# Edits to a Minibinder for a Flavobacteriaceae Aspartyl Protease

The target was an aspartyl protease from Flavobacteriaceae.

Target sequence: MSDKEIEIRLDLKIDEHGFFYTNMDISKNDLSKTAYNCKVIIDTGASTSLIKPHLAENINIIRYGETNISNPLSLERERTNAYEVNLSNDLIMIPKLKCIEMKDLLYPADFLIGINVIKHYDFHWDSLNKNAYMVFRNKNHDV

Starting design, a 78-residue minibinder: NEVEIIDDGSLTKKQRKRVEKYFQYNLRKLKRKKGLDPKELEKVIYTKNDDGNPVVEFIIKGEKFRLTFKFLNKDDEN

Predicted starting complex, target first:
Amino acid sequence: MSDKEIEIRLDLKIDEHGFFYTNMDISKNDLSKTAYNCKVIIDTGASTSLIKPHLAENINIIRYGETNISNPLSLERERTNAYEVNLSNDLIMIPKLKCIEMKDLLYPADFLIGINVIKHYDFHWDSLNKNAYMVFRNKNHDV
Amino acid sequence: NEVEIIDDGSLTKKQRKRVEKYFQYNLRKLKRKKGLDPKELEKVIYTKNDDGNPVVEFIIKGEKFRLTFKFLNKDDEN
């Protein structure tokens, strides 16, 4: 089997809290700084991807600016920092991924992949074998 | 220095340039993480997989590697 037949997979583990995760490197767009081996959680409950504020500061990620988000506990929109990063591991590179500052520090993760990425994947979870992964699907190969 | 480079022409000029930049970055990571020296690069293949995602296949010290790129923005895919 040639390596060209290998579909793009993001293999997932399950942490002690029940979150699906993988480890990835997170870098600036200009590739001048990288945070290695960051814990990245997959969260279908998040409309966008999130980055831990401390991580964004450590690698000096260039902000697009501020964006407004809705807070379900408040009638007012909140401002938060928006960023663009690269995610990678040994097999895959996801360039220029848009994300916003993580406000909920209860997530035990450096980065959280939300719907803006997940919508490009088919999620596979086999609970009997504890086997999970996400696969990019090409729309032109629907069958 | 005498790396065999194969480009099947499936990447646009813009994609090829961007893929090259990220590939060079990945080589630096491989040196840092695994001690694989980019000077020992033997072969590089620029192509696309069946899903249309850019791929770089390469060989360092006889070991085969494959890096797949998923550009999420349509402007970056062309």

Complex structures were predicted by computer, and every effect on binding was judged from those models, not from a measurement.

## Strand 3 and the Target's First Residues

The first candidate carried E57L, an edit on the binder's strand 3. The modelled interaction got stronger than that of the starting design, so Leu57 was kept and this candidate became the reference. Glu57 had made only slight contact with the target's Lys4, whereas Leu57 lay against the target's Met1 and Asp3. Elsewhere, the binder's Tyr22 gained a hydrogen bond to the target's Asn86, and its Lys64 now touched Met1. Leucine probably helped by offering a nonpolar surface to Met1.

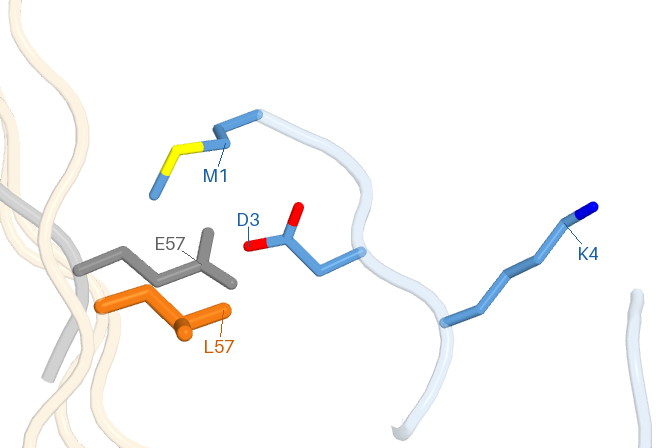
Close-up of E57L with the target's Met1, Asp3 and Lys4; the old side chain is gray, the new one orange and the target's residues blue. These views use one predicted model apiece and draw its polar contacts as dashes; the text follows the consensus of the predictions, so the two can differ.

## The Face of Helix 1

The next candidate tested Y25H, in the binder's helix 1. Its modelled interaction was weaker than the reference's, and Tyr25 stayed. Tyr25 had packed against the target's Leu31 and Met93 and hydrogen-bonded to its Thr34. His25 kept Leu31 and Thr34 but lost Met93. Histidine's smaller, more polar ring may suit this largely nonpolar spot less well.

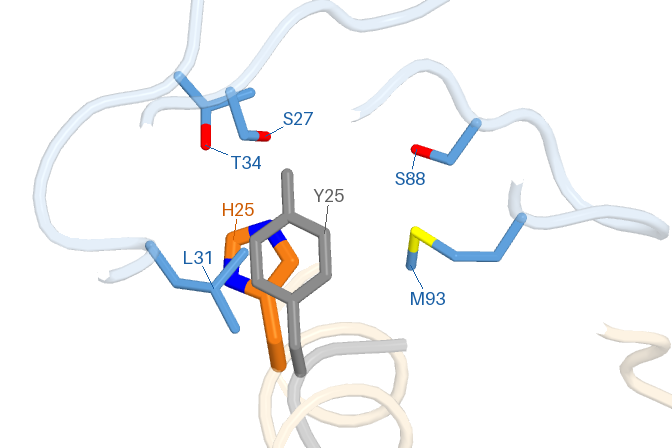
Close-up of Y25H with the target's Ser27, Leu31, Thr34, Ser88 and Met93.

Y25H/K70F joined the same helix edit to one on strand 4. The modelled interaction came out about level with the reference, which stayed in place. His25 behaved as before, without Met93. Lys70 had rested against the target's His120, while Phe70 reached Ile8, Ile92 and Phe136 and kept the strand's backbone hydrogen bonding with Met93. Since Y25H alone had cost strength, K70F seemed to make up the loss, plausibly because an aromatic ring suits that nonpolar group better than a charged chain.

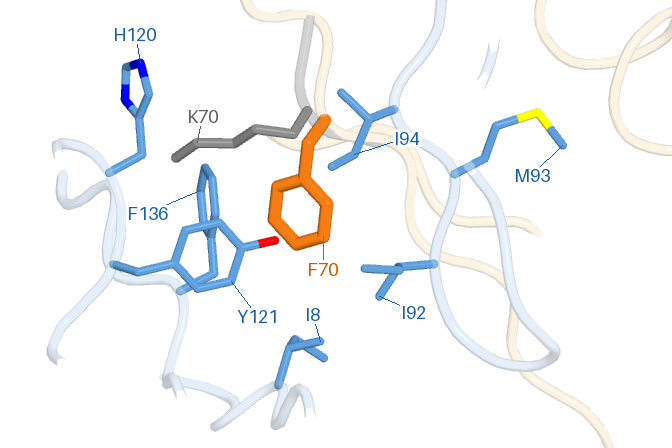
Close-up of K70F with the target's Ile8, Ile92, Met93, Ile94, His120, Tyr121 and Phe136.

Y25H/R32H changed two positions on helix 1. Here the modelled interaction became far weaker, and neither edit was kept. His25 held on to the target's Leu31 but lost both Met93 and the hydrogen bond to Thr34. At position 32, arginine and histidine alike lay against the target's Tyr36. The drop was larger than with Y25H alone, but the contacts at position 32 do not explain the difference.

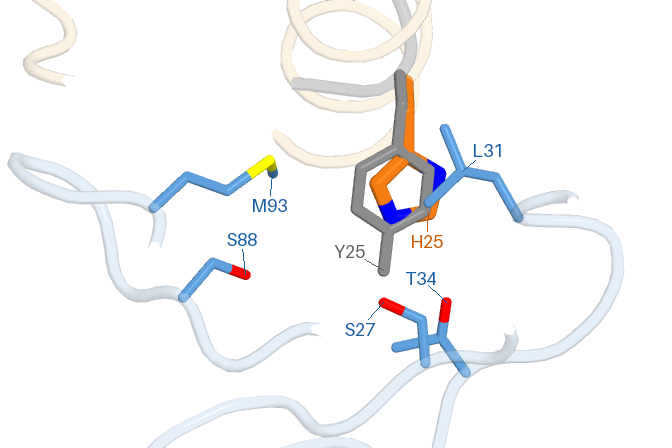
Close-up of Y25H with the target's Ser27, Leu31, Thr34, Ser88 and Met93.

Y22F/R32A also fell on helix 1. The modelled interaction was far weaker than the reference's, and the binder could no longer be placed reliably, so no new contacts can be described. In the reference, Tyr22 had packed against the target's Leu31, Asn86, Met93 and Pro95 and hydrogen-bonded to Asn86, while Arg32 covered Tyr36. Phenylalanine gives up only a hydroxyl, but alanine gives up nearly a whole side chain, which may have exposed Tyr36. The two edits were not separated, so the blame cannot be assigned.

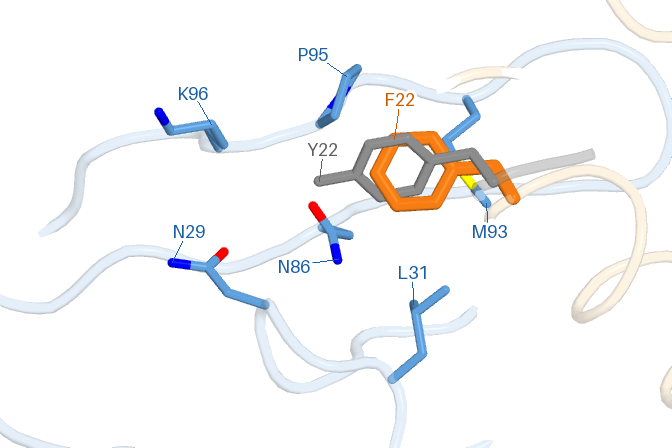
Close-up of Y22F with the target's Asn29, Leu31, Asn86, Met93, Pro95 and Lys96.

## Helix 1 Together with Strand 4 and Its Loop

K29Y/L72Y paired a helix 1 position with one in the loop after strand 4. The modelled interaction turned out far weaker, and the binder settled in a different pose. Lys29 had formed a salt bridge with the target's Asp25, hydrogen-bonded to Ser88 and lain along Tyr36. Tyr29 instead hydrogen-bonded to the backbone of the target's Glu7 and Arg9 and touched Ile8 and Leu91. Leu72 had packed against Ile94 and His120; Tyr72 kept His120 but exchanged Ile94 for Lys139 and His141. One likely factor is that tyrosine has no positive charge to offer Asp25, though the edits came as a pair.

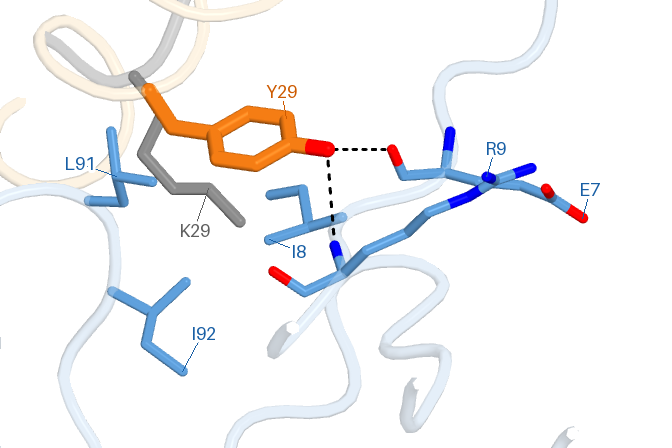
Close-up of K29Y, with the old binder laid onto the new pose, and the target's Glu7, Ile8, Arg9, Leu91 and Ile92.

Y22R/F69Y altered helix 1 and strand 4. This weakened the modelled interaction, and the reference was unchanged. Arg22 stayed near the target's Met93 and Pro95 and hydrogen-bonded to Met93's backbone, but lost Leu31 and Asn86. Tyr69 exchanged Met93 for Ile8. The pose shifted too: the binder's Tyr25 left Leu31 and Thr34 for Leu91 and the backbone of Asp90. A charged side chain is probably a poorer cover for Leu31 than an aromatic one, but the share of each edit is unknown.

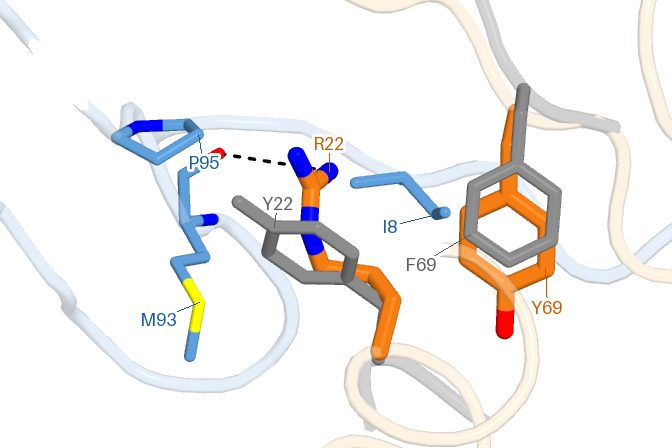
Close-up of Y22R and F69Y, with the old binder laid onto the new pose, and the target's Ile8, Met93 and Pro95.

L67Q/K70Q placed two glutamines on strand 4. The modelled interaction hardly changed, and neither edit was carried forward. Gln67 still touched the target's Ile92, as Leu67 had, and added a hydrogen bond to its backbone. Gln70 gave up His120 for Ile92 and Phe136, with the backbone hydrogen bonding to Met93 intact. Meanwhile the binder's Tyr22 lost its contacts with Asn86. Gains and losses may simply have offset each other.

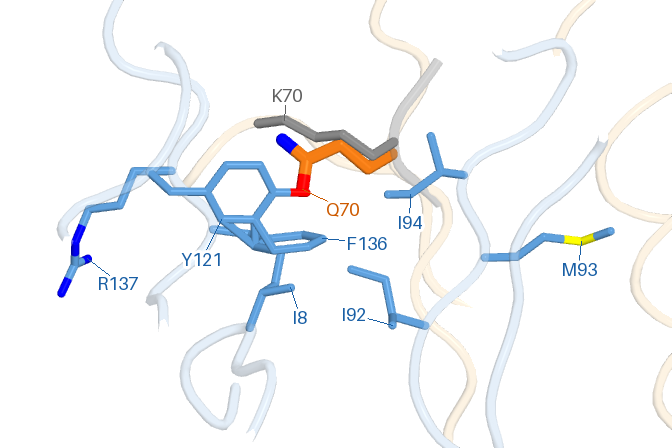
Close-up of K70Q with the target's Ile8, Ile92, Met93, Ile94, Tyr121, Phe136 and Arg137.

## Strand 2 and the Loop Beyond It

K43L was a single edit on strand 2. The modelled interaction became far weaker, and the model gave no dependable placement of the binder. Lys43 had made no lasting contact with the target in the reference, so the contacts do not explain the result.

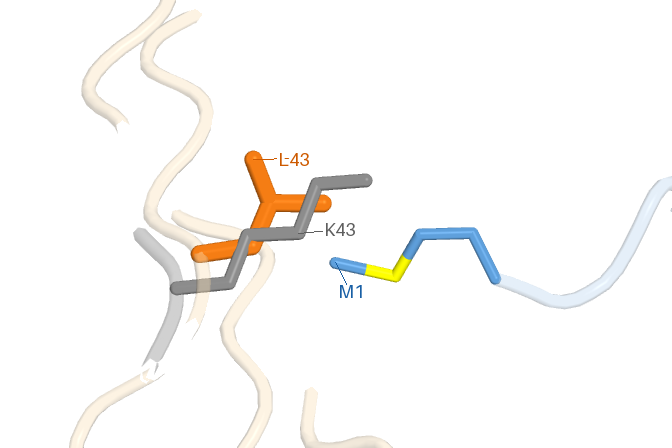
Close-up of K43L with the target's Met1.

D50K/F69I combined a loop position after strand 2 with one on strand 4. The modelled interaction grew stronger, and both edits joined E57L in a new reference. Asp50 had sat close to the target's Glu5, which carries the same charge. Lys50 formed a salt bridge with Glu5 and hydrogen-bonded, backbone to backbone, with Lys4. Ile69 kept the contact that Phe69 had made with Met93 and added Pro95. The binder's Tyr22 lost its contacts with Asn86, evidently without spoiling the result. Replacing repulsion with attraction at Glu5 is a likely contributor, but the two edits share the credit.

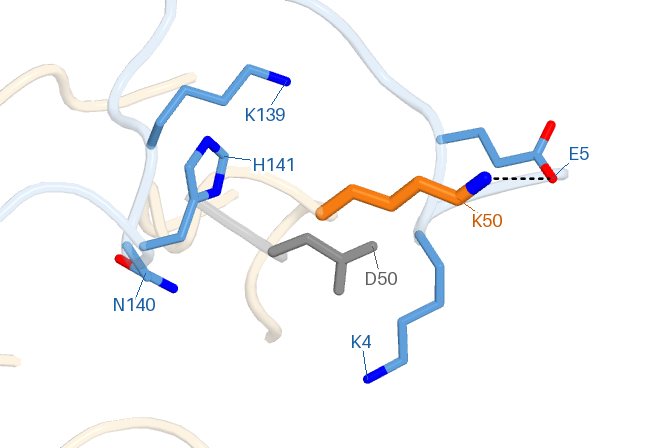
Close-up of D50K with the target's Lys4, Glu5, Lys139, Asn140 and His141.

## Position 25, the Asp51 Loop and the End of Strand 4

Y25H was then tried alone on the new reference. The modelled interaction was weaker, and tyrosine stayed. This time His25 kept both Leu31 and Met93 of the target, and its hydrogen bond went to Ser27 instead of Thr34. Those contacts look much like tyrosine's and do not account for the loss.

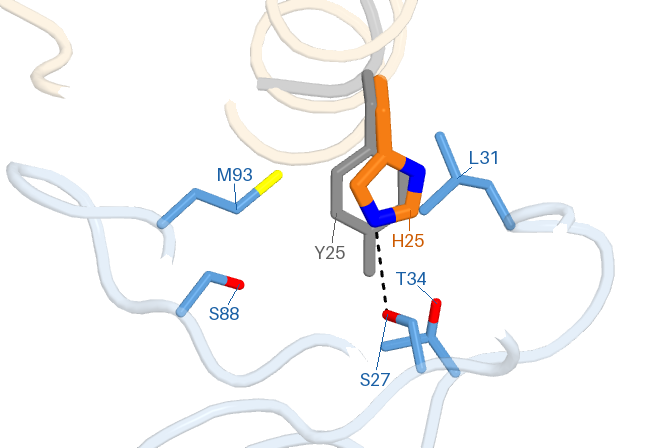
Close-up of Y25H with the target's Ser27, Leu31, Thr34, Ser88 and Met93.

D51G/L72N changed two of the binder's loops. The modelled interaction was far weaker than the reference's, and both edits were dropped. Asp51 had packed against the target's Arg137 and Asn138, and Gly51 left only slight contact with Glu5 and Asn138. Leu72 had covered Ile94, Leu97 and His120. Asn72 kept Leu97, met Val117 and hydrogen-bonded to the backbone of Asn116, but lost Ile94 and His120. Polar asparagine is probably a poor stand-in for leucine here, although the loss of Asp51 may have mattered as well.

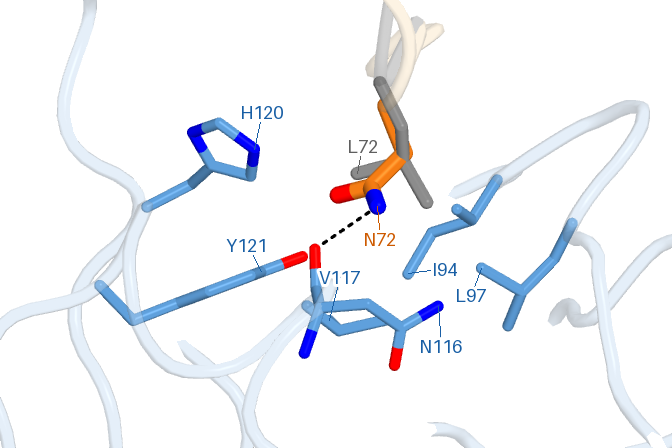
Close-up of L72N with the target's Ile94, Leu97, Asn116, Val117, His120 and Tyr121.

Y25H/K70F was the earlier pair, now built on a reference that also held D50K and F69I. The modelled interaction got stronger, and both edits were carried into the next reference. His25 hydrogen-bonded to the target's Ser27 and packed against Leu31, without tyrosine's contacts to Met93 and Thr34. Phe70 left His120 for Ile8, Ile92 and Phe136, again keeping the backbone hydrogen bonds with Met93. The backbones of the binder's Lys48 and Lys50 also gained hydrogen bonds to Lys4 and Glu5. Because Y25H alone had weakened this same background, the gain depended on adding K70F, whose aromatic ring probably suits the nonpolar cluster.

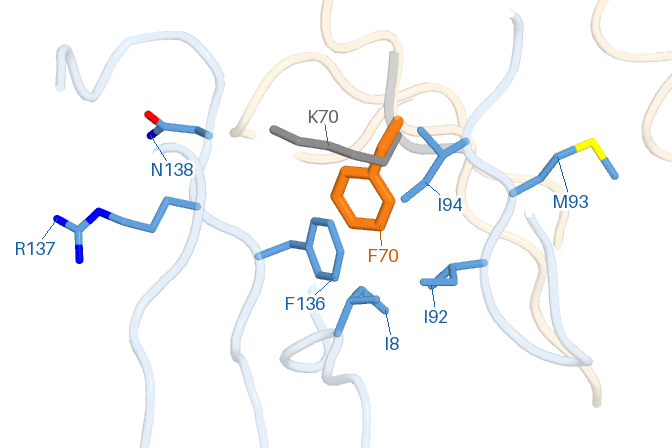
Close-up of K70F with the target's Ile8, Ile92, Met93, Ile94, Phe136, Arg137 and Asn138.

## The Asp51 Loop and the Outer Turns of Helix 1

D51S/K64R combined a loop edit with one on strand 4. It weakened the modelled interaction, and the reference stood. Asp51 had hydrogen-bonded to the target's Asn138 and packed against it; Ser51 only grazed Asn138 and Asn140. Lys64 had made slight contact with Asp3, and Arg64 made none that lasted. The binder's Thr47 and Lys48 also lost their contacts with Lys4. Serine's shorter side chain may reach Asn138 less well, but K64R could have contributed.

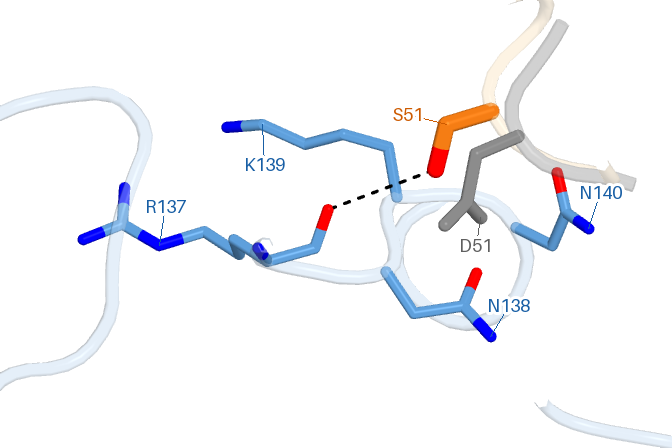
Close-up of D51S with the target's Arg137, Asn138, Lys139 and Asn140.

N26Q/R32H returned to helix 1. The modelled interaction was about as strong as the reference's, and neither edit was adopted. Asn26 had only brushed the target's Asn89 and Asp90, while Gln26 hydrogen-bonded to the backbone of both and packed against Met93. His32 covered Tyr36, as Arg32 had. The binder's Leu57 lost Lys4. The contacts do not show why the additions at position 26 brought no overall gain.

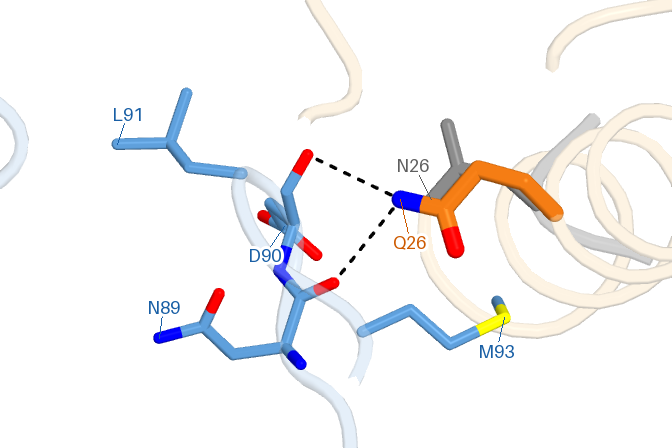
Close-up of N26Q with the target's Asn89, Asp90, Leu91 and Met93.

R32H/D75A paired the same histidine with an edit in the binder's C-terminal loop. The modelled interaction was essentially unchanged, and the reference remained. His32 again lay against the target's Tyr36, and position 75 had no lasting contact with either side chain. Lys33 gained packing against Asp25 and Tyr36, while Thr47 and Lys48 lost Lys4. Histidine's ring can probably cover Tyr36 about as well as arginine's long chain in this background.

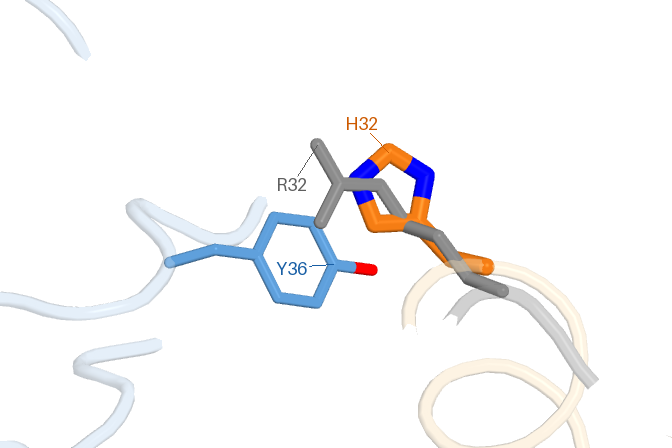
Close-up of R32H with the target's Tyr36.

## The Final Design

The overall best was the candidate that added Y25H/K70F to E57L and D50K/F69I. Its modelled interaction was far stronger than that of the starting design.

Final design: NEVEIIDDGSLTKKQRKRVEKYFQHNLRKLKRKKGLDPKELEKVIYTKNKDGNPVVLFIIKGEKFRLTIFFLNKDDEN

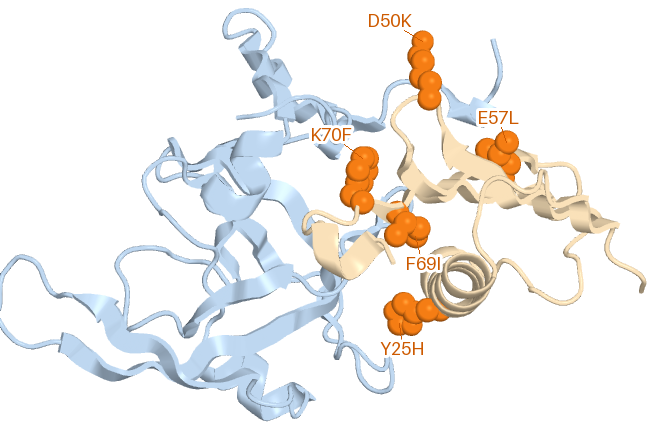
The whole final complex, with the target in pale blue, the binder in pale orange and the side chains that differ from the start as orange spheres.

## What This Target Wants from a Binder

The predictions favored a positively charged helix 1 beside the target's acids. Lys29, Lys33 and Lys34 met Asp25 and Asp90, and the one candidate that replaced Lys29 did far worse, though L72Y came with it. Tyr22 should stay large and aromatic over Leu31, Met93 and Pro95. Both replacements there did worse, each alongside another edit, while its hydrogen bond to Asn86 seemed dispensable.

Strand 4 called for nonpolar side chains. Phenylalanine at 70 suited Ile8, Ile92 and Phe136, and isoleucine at 69 suited Met93 and Pro95. Leucine at 72, facing Ile94, Val117 and His120, is best left alone: tyrosine and asparagine both came with large losses, though never as single edits. Position 67 was more tolerant, since glutamine there, paired with K70Q, changed little.

Histidine at 25 was favored only together with Phe70; alone it weakened the modelled interaction in both backgrounds tried. Tyr25 with Phe70 was never tested. At 32, something must cover Tyr36: arginine served throughout, and histidine matched it only in the later background.

Around the target's first residues, leucine at 57 was a clear gain by itself, and lysine at 50 was favored beside Glu5, with credit shared with F69I. An acid at 50 is best avoided. Asp51 should be kept for Asn138, as glycine and serine both accompanied losses. Lys43 should stay too, even though it touches nothing lasting on the target and the reason is unclear.